# Reading a Binder Against a Basic, Mixed Surface

The target is the RAMA domain-containing protein from Streptomyces sp. ADI95-16, and the binder is a designed miniprotein of 84 residues.

Target sequence: MAGHAITVDDEVFERLQREAQPLVDTPNSVLRRILNMDGPSGGGQRRRKPSLAPLLAKGLVSPGQRLTWQRRHLGVTYAAQVTEEGRLRLEDGAVCDSPSGACEAAARCKINGWDVWCTDDGTPLADLRARV

Starting binder sequence: QYYYGGKRYSTRELIVVAIRKPPNVPPDSKWATAVFRDANGEEMELDIKAPLSAVKVGDRYEVQFVTEEDGDDYYNIDYVRRIQ

In silico complex, binder last:
Amino acid sequence: MAGHAITVDDEVFERLQREAQPLVDTPNSVLRRILNMDGPSGGGQRRRKPSLAPLLAKGLVSPGQRLTWQRRHLGVTYAAQVTEEGRLRLEDGAVCDSPSGACEAAARCKINGWDVWCTDDGTPLADLRARV
Amino acid sequence: QYYYGGKRYSTRELIVVAIRKPPNVPPDSKWATAVFRDANGEEMELDIKAPLSAVKVGDRYEVQFVTEEDGDDYYNIDYVRRIQ
Repeated sequence: MAGHAITVDDEVFERLQREAQPLVDTPNSVLRRILNMDGPSGGGQRRRKPSLAPLLAKGLVSPGQRLTWQRRHLGVTYAAQVTEEGRLRLEDGAVCDSPSGACEAAARCKINGWDVWCTDDGTPLADLRARV
Repeated sequence: QYYYGGKRYSTRELIVVAIRKPPNVPPDSKWATAVFRDANGEEMELDIKAPLSAVKVGDRYEVQFVTEEDGDDYYNIDYVRRIQ
């Protein structure tokens, strides 16, 4: 299922036509531009600042560094990598702006991700953040 | 809601909509997962200790959430209160 169909009135349709470049744009590409969904990072211009960026600046984490969240009582461990911008990339490819957002994306948990995402030696991100 | 130390504190009412045993839990585990729903229909999960849990489907909770300066959002474990 590659997409969705919508019905628009004439006024909306005419606006899309004014924004479109013939043979270049699709209705979807025009809508993405109007809604400001195509940013330099590919995630939109209004995305939150990367939460781990201060840690990268201080050298407390590195791009590509592995982070893990162990939910021992559930028998599940989640993994992520620090991106060059200071975000968390999950194993399924999702890129999260913050440690708590990564918990929400991975497990639908609204917990404090600074306390649960750890480096390989078991250091929580909160301990690293305290050194910033 | 209020602001303190660069963080925003707010309160949401949540309703327990499910309690279940996760599939990969060791057989002798005392833990379960509770699913909560907020007023907007958004769901979130929390782990609870069973069988001593007082949490039941339909229970209502007042839960404090913390939003950090960078927009990171999570619940405050110290401010969870049952309201029936």

Everything here, structures and outcomes alike, is a computed prediction; no assay stands behind any of it.

Look first at the site. The target offers a strand carrying Arg71, His73 and Leu74, a helix with Glu104, and a loop running through Arg108, Cys109, Lys110, Ile111 and Asn112. Arg48, Ser98, Ser100 and Arg129 lie around these. Positive charge is plentiful, with Glu104 as an acidic exception and Leu74 and Ile111 as greasy spots.

The starting binder meets this surface mostly with strands and loops. Its Pro22 and Val25 touch the target's Leu74, and its Trp31 lies against His73. Strand 4 brings Glu45 to Arg108 and Asp47 to Arg71. Strand 6 brings Asp72 to Ser98 and Ser100, Asp73 to Lys110, and Tyr74 and Tyr75 to the loop around Ile111.

In each round, one mutation is made on the baseline, meaning the best design so far. Try to answer before reading on.

## 1. Ser29 to Pro

Binder Ser29 sits in a loop and makes only slight contact with the target's His73. What happens when this small polar residue becomes the rigid ring of proline?

Prediction: the mutation is computed to be highly favorable, and the new design becomes the baseline. Pro29 itself has no lasting contact with the target. Its neighbors change instead: Asp28 now rests on His73, while Thr33 hydrogen-bonds to His73 and touches Leu74. Glu45 gives up its salt bridge with Arg108 and now pairs with Arg71. Perhaps proline's stiffness helps hold the loop in a useful shape, though the contacts alone cannot prove it.

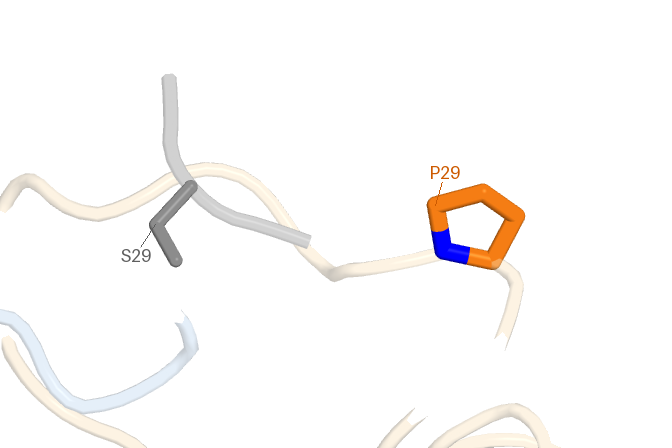
Ser29 to Pro, with the old side chain gray and the new one orange, the old binder laid onto the new pose, and no target residue (blue elsewhere) close enough to be drawn. In every panel, a dashed line is a polar contact in that particular model; the text goes by what most predictions agree on, which may be fewer bonds.

## 2. Tyr74 to Met

Binder Tyr74, on strand 6, lies against the target's Ile111 and Asn112. Can methionine, flexible and greasy but not aromatic, do the same work?

Prediction: the mutated design is less likely to bind, by the model, so the baseline stands. Met74 keeps Asn112 but loses Ile111. Nearby, Asp72 touches Ser100 without its former hydrogen bond. The likely reason is that methionine does not replace the broad aromatic face of tyrosine here.

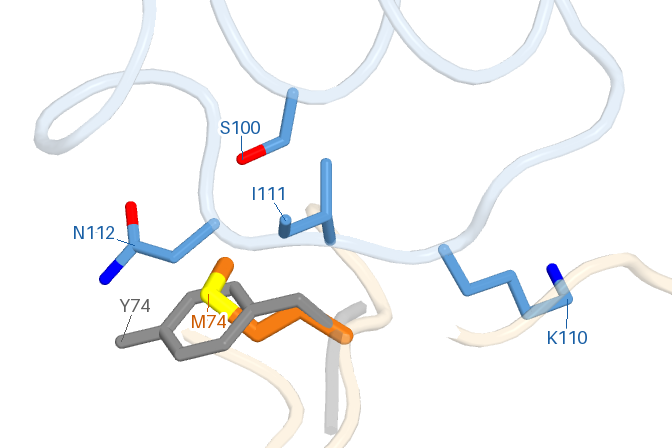
Tyr74 to Met, shown with target residues Ser100, Lys110, Ile111 and Asn112.

## 3. Glu45 to Asp

Binder Glu45, on strand 4, forms a salt bridge with the target's Arg71. Its backbone also bonds to the backbones of Arg108 and Lys110, and it touches Cys109. Aspartate keeps the negative charge on a shorter side chain. Is the charge enough?

Prediction: this change is expected to hurt, and the baseline is kept. The backbone bonds and the Cys109 contact survive, but the salt bridge to Arg71 is gone. Asp72 also loses its salt bridge with Arg48. A plausible reading is that aspartate is too short to reach Arg71 from this position.

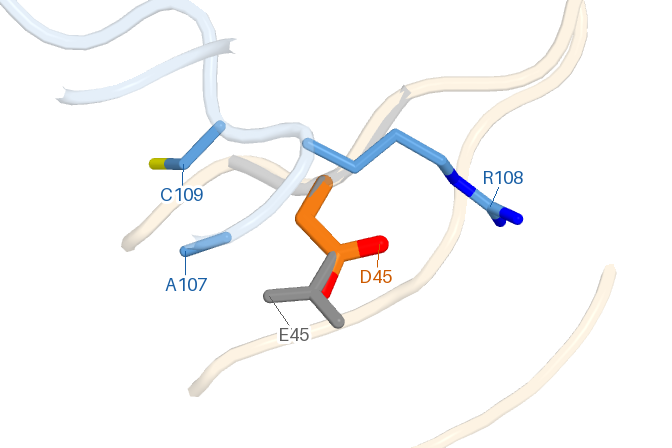
Glu45 to Asp, with the old binder laid onto the new pose and target residues Ala107, Arg108 and Cys109 drawn.

## 4. Pro22 to Trp

Binder Pro22 sits in a loop against the target's Leu74. Would the much larger tryptophan make more of that greasy neighbor?

Prediction: affinity falls sharply in the model, and the baseline does not move. Trp22 still touches Leu74, and Val25 and Asp70 even pick up contacts with Leu74 and Ser51. Tyr74, however, loses Ile111. The contact list does not account for so large a drop; tryptophan's bulk may simply suit this loop poorly.

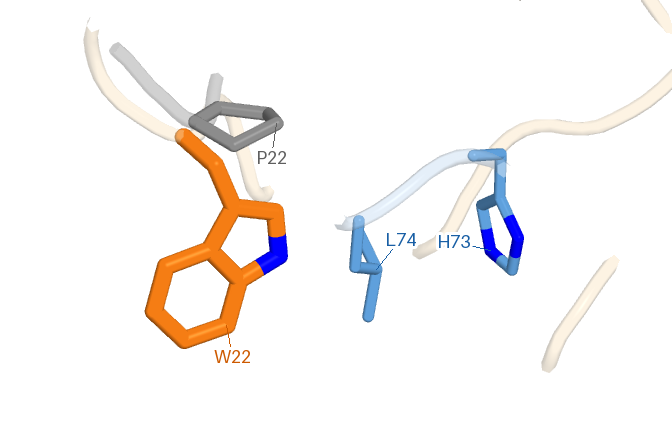
Pro22 to Trp, shown with target residues His73 and Leu74.

## 5. Ala32 to Ile

Binder Ala32, on strand 3, only grazes the target's His73. Does a larger greasy side chain find anything more to hold?

Prediction: the mutation is computed to be neither favorable nor unfavorable, so it is not carried forward. Ile32 still only grazes His73. Asp47 gains contacts with His73 and Ile111, while Tyr74 loses Ile111. The added size seems to find no new partner of its own.

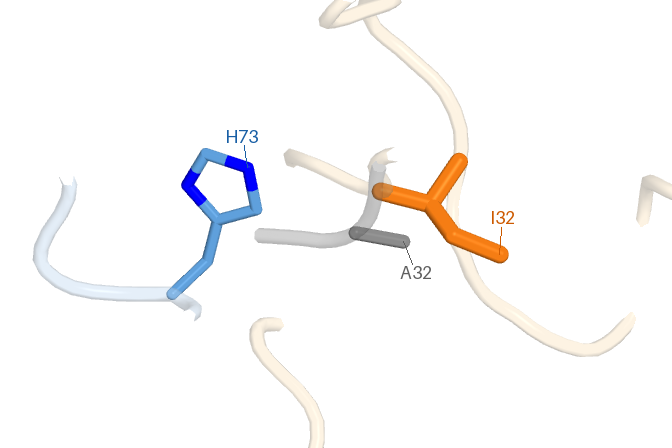
Ala32 to Ile, shown with target residue His73.

## 6. Gly71 to Asp

Binder Gly71, on strand 6, has a slight contact with the target's Arg48. The surface is rich in positive charge, so should one more acid be welcome?

Prediction: it is expected to hurt, and the baseline remains. Asp71 does gain a salt bridge, with Arg129. But the whole pose shifts: Trp31 leaves His73, and Asp72 loses both its salt bridge with Arg48 and its hydrogen bond to Ser98. Asp73 takes up contacts with Ser98 and Ser100. The new charge pair probably does not repay what the shift costs.

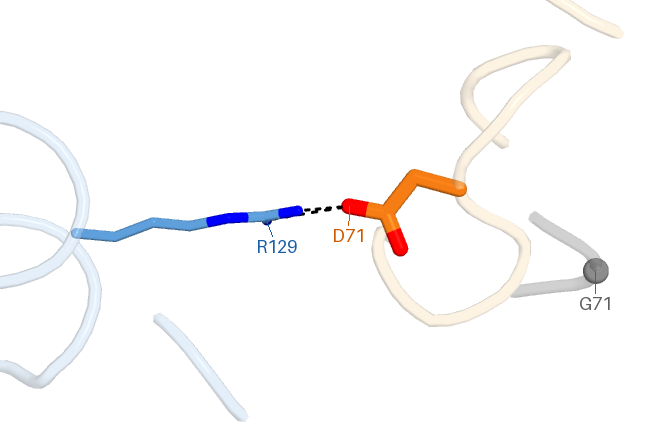
Gly71 to Asp, with the old binder laid onto the new pose and target residue Arg129 drawn.

## 7. Tyr75 to Leu

Binder Tyr75, on strand 6, pairs backbone to backbone with the target's Lys110, and its side chain lies on Lys110 and Ile111. Leucine is greasy too, but smaller and not aromatic. Is it a fair substitute?

Prediction: the swap is predicted to weaken binding, leaving the baseline as it was. The backbone pairing with Lys110 persists, but the side-chain contacts with Lys110 and Ile111 disappear, and the pose shifts. Leucine likely offers too little surface to cover both neighbors.

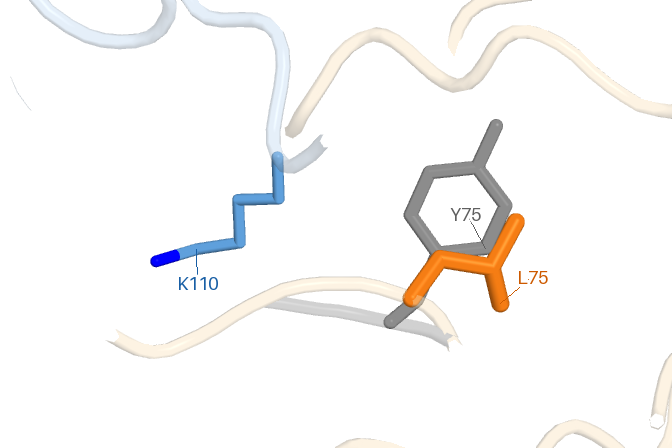
Tyr75 to Leu, with the old binder laid onto the new pose and target residue Lys110 drawn.

## 8. Tyr74 to Gln

Back to binder Tyr74, which lies on the target's Ile111 and Asn112. Glutamine is polar and can hydrogen-bond. Could that suit Asn112 better than an aromatic ring?

Prediction: the model makes this design much less likely to bind, and the baseline holds. Gln74 keeps both neighbors and adds a hydrogen bond to Asn112, yet Asp72 loses its hydrogen bond to Ser100. As with methionine, the aromatic ring is missing; the extra polar bond apparently does not make up for it.

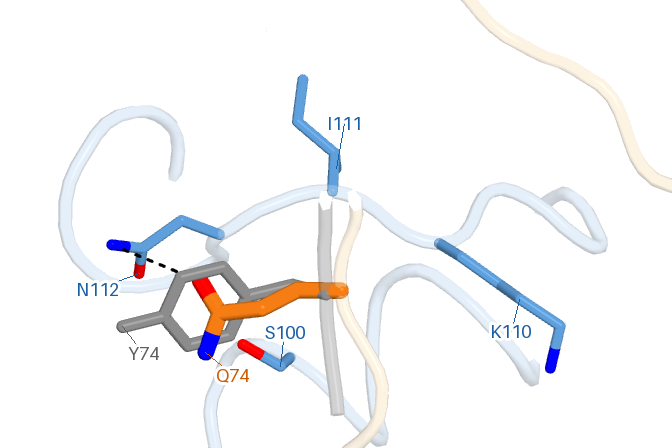
Tyr74 to Gln, shown with target residues Ser100, Lys110, Ile111 and Asn112.

## 9. Pro22 to Ile

Binder Pro22 again, in its loop against the target's Leu74. Isoleucine is greasy and far smaller than tryptophan. Does a modest replacement fare differently?

Prediction: affinity still falls, and the baseline is unchanged. Ile22 stays on Leu74, and Asp47 adds a contact with His73, so the contacts offer no explanation. Since both replacements lack proline's ring, the loop may depend on its rigidity.

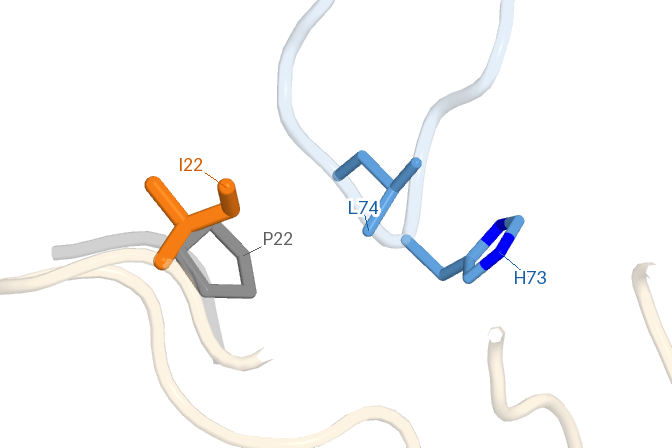
Pro22 to Ile, shown with target residues His73 and Leu74.

## 10. Val25 to Ser

Binder Val25, in a loop, lightly touches the target's Arg72, His73, Leu74 and Gly75. Do such faint contacts matter if serine takes over?

Prediction: by the model they may, because the mutation is computed to be unfavorable and the baseline stays. Ser25 keeps no lasting contact. Asp47 gains a hydrogen bond to His73, which does not rescue the design. Serine is smaller and more polar, probably a poorer match for a patch that includes Leu74.

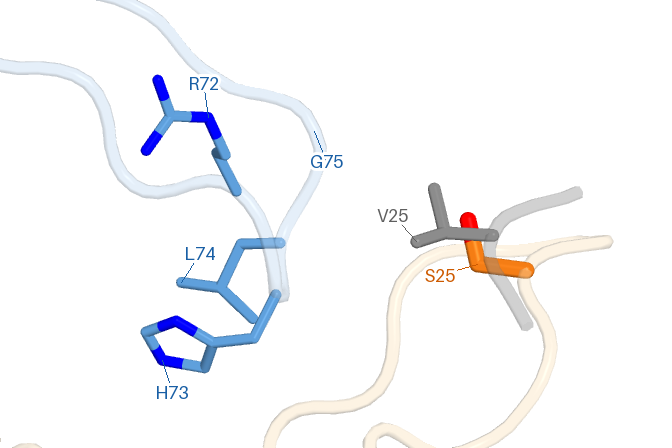
Val25 to Ser, shown with target residues Arg72, His73, Leu74 and Gly75.

## 11. Phe65 to Gln

Binder Phe65, on strand 5, lies against the target's Lys110. What is lost when an aromatic ring gives way to a polar chain?

Prediction: very little, since predicted affinity stays about level and the baseline is retained. Gln65 only brushes Lys110. Tyr74 gains Ser100 while Tyr75 loses Ile111, and Asp73 comes near Glu104, a like charge. These mixed changes may roughly cancel.

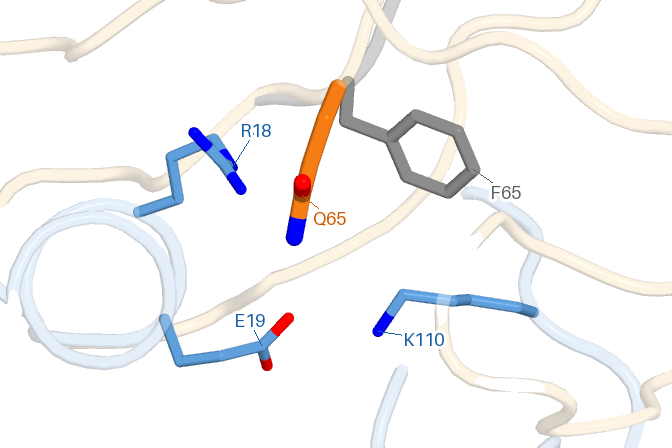
Phe65 to Gln, with the old binder laid onto the new pose and target residues Arg18, Glu19 and Lys110 drawn.

## 12. Met44 to Arg

Binder Met44, on strand 4, rests on the target's Lys110. Arginine brings positive charge to a neighborhood that already holds Arg108 and Lys110, but also Glu104. Which neighbor decides the matter?

Prediction: the mutation is predicted to strengthen binding, and this design becomes the baseline. Arg44 forms a salt bridge with Glu104 and lies along Arg108 and Lys110 as well. Asp73 adds a backbone hydrogen bond to Lys110, while Tyr75 loses Ile111. The opposite charge on Glu104 is the likely draw.

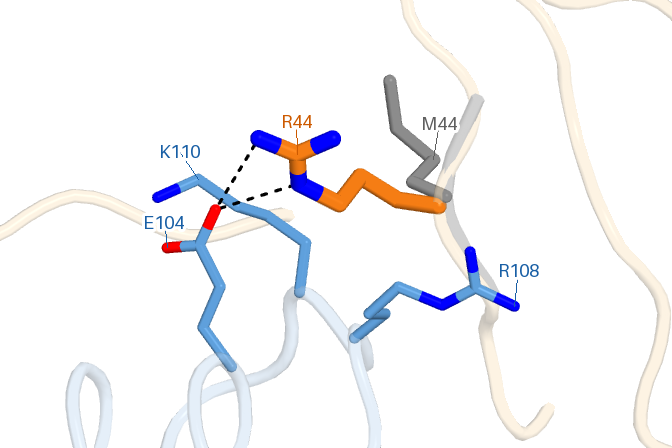
Met44 to Arg, shown with target residues Glu104, Arg108 and Lys110.

## 13. Asp72 to Asn

Binder Asp72, on strand 6, forms a salt bridge with the target's Arg48 and hydrogen bonds to Ser98 and Ser100. Asparagine is nearly the same size but carries no charge. How much does the charge count?

Prediction: a great deal, as the mutation is expected to hurt badly and the baseline is kept. Asn72 still hydrogen-bonds to Ser100, adds Asn112 and touches Trp114, but loses Arg48 and Ser98. Leu46 and Asp47 also lose contacts with Lys110 and His73. Losing the negative charge opposite Arg48 is the simplest explanation.

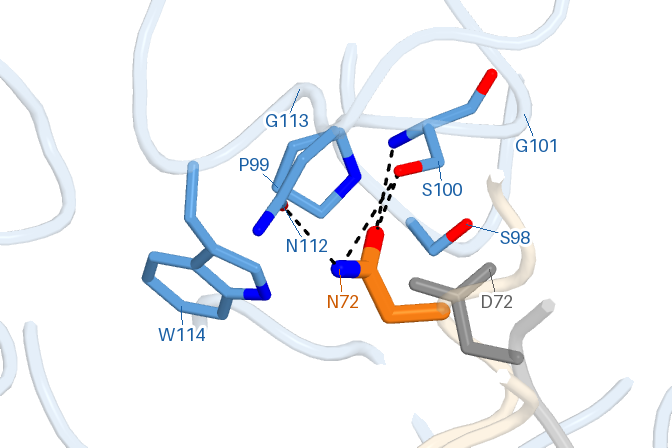
Asp72 to Asn, shown with target residues Ser98, Pro99, Ser100, Gly101, Asn112, Gly113 and Trp114.

## 14. Leu46 to Ile

Binder Leu46, on strand 4, lies against the target's Lys110. Isoleucine has the same number of carbons, branched differently. Does the shape matter?

Prediction: hardly, for the model places the two designs about level, and the baseline stays. Ile46 leaves Lys110 for faint contacts with Cys109 and Ile111, and Arg44 loses Arg108. The similar size and greasiness may be why little changes overall.

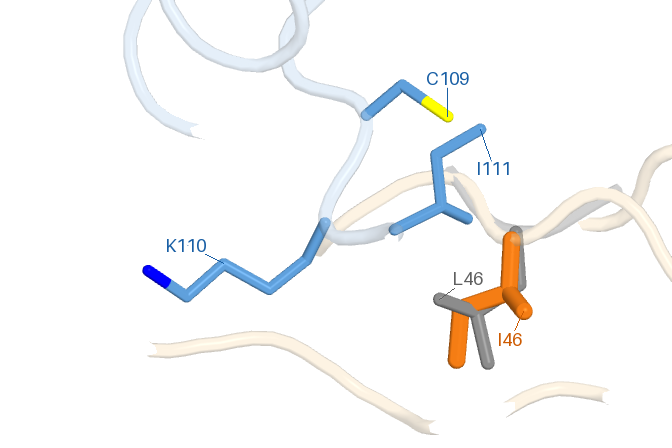
Leu46 to Ile, shown with target residues Cys109, Lys110 and Ile111.

## 15. Leu46 to Tyr

At the same position, binder Leu46 still rests on the target's Lys110. Tyrosines serve strand 6; would one serve strand 4?

Prediction: the design is less likely to bind, by the model, so the baseline is not replaced. Tyr46 keeps Lys110, and Asp47 and Tyr75 both gain Ile111. Against that, Val25 and Asp47 lose His73. The larger ring may disturb its surroundings, but the contacts leave this uncertain.

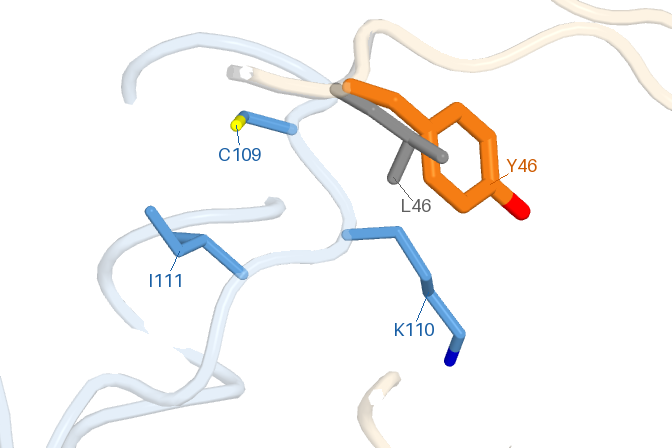
Leu46 to Tyr, shown with target residues Cys109, Lys110 and Ile111.

## 16. Asp72 to Tyr

Binder Asp72 returns, with its salt bridge to the target's Arg48 and hydrogen bonds to Ser98 and Ser100. Can a large aromatic residue earn its place by reaching new neighbors?

Prediction: affinity drops heavily, and the baseline survives. Tyr72 does reach Glu104 and Lys110, and hydrogen-bonds to Glu104 and to the backbone of Ser100. But Arg44 loses its salt bridge with Glu104. Asp70 picks up Arg48, yet this does not restore the design. The missing acid at position 72 again looks costly.

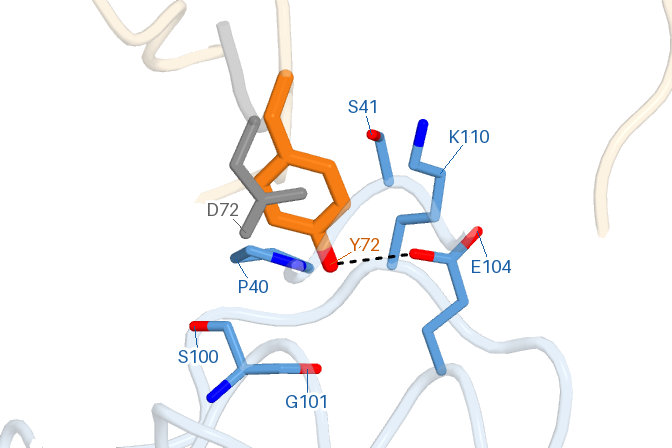
Asp72 to Tyr, with the old binder laid onto the new pose and target residues Pro40, Ser41, Ser100, Gly101, Glu104 and Lys110 drawn.

## 17. Ile77 to Ala

Binder Ile77, in a loop just after strand 6, barely reaches the target's Ile111. Is so marginal a residue safe to trim to alanine?

Prediction: no; the mutation is computed to be strongly unfavorable, and the baseline stands. Ala77 has no lasting contact, Leu46 loses Lys110, and Asp72 loses its hydrogen bond to Ser100. Such small direct contact hardly explains the size of the fall. Ile77 may matter more for supporting the binder itself, but that is a guess.

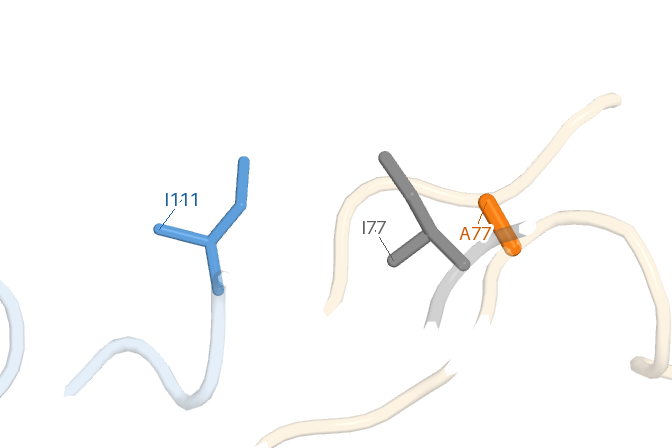
Ile77 to Ala, shown with target residue Ile111.

## What this target wants from a binder

The best design overall carries two mutations, Ser29 to Pro and Met44 to Arg, and is predicted to bind far better than the start.

Final binder sequence: QYYYGGKRYSTRELIVVAIRKPPNVPPDPKWATAVFRDANGEERELDIKAPLSAVKVGDRYEVQFVTEEDGDDYYNIDYVRRIQ

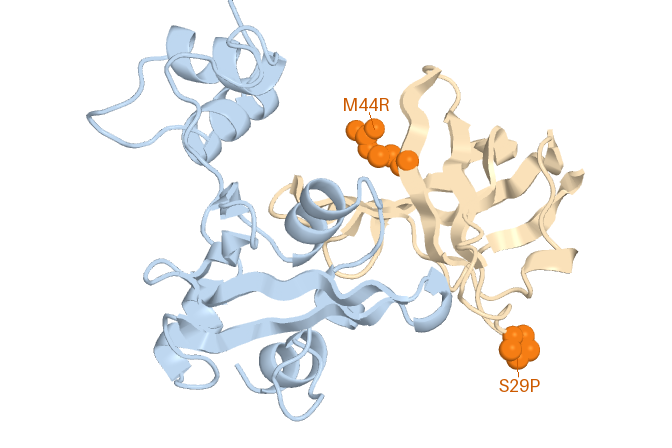
The whole final complex, with the target pale blue, the binder pale orange, and the side chains that differ from the start as orange spheres.

The predictions favor acids placed exactly where the target's arginines can be met. Position 72 wants aspartate, opposite Arg48 and beside Ser98 and Ser100; both replacements fall far behind. Position 45 wants the longer glutamate for Arg71. More acid is not automatically better, as Asp71 shows. Where the target turns acidic, at Glu104, an arginine at position 44 is favored.

On strand 6, the predictions favor tyrosine at 74 and 75, against the loop of Lys110, Ile111 and Asn112. Neither a greasy chain nor a polar one replaces Tyr74, and leucine falls short at 75.

Near His73 and Leu74, the loops appear to want proline at 22 and 29, and a small greasy valine at 25 rather than serine. The case for proline's stiffness is only an inference, since the contacts do not show it directly.

Position 46 accepts leucine or isoleucine but not, by the model, tyrosine. Positions 32 and 65 look tolerant in the single swaps tried, both made before Arg44 was in place. Ile77 is best left alone, even though its contact with the target is slight.

The broader lesson is to weigh a new contact against what its neighbors lose. Several mutations here gain a bond and are still predicted to bind less well.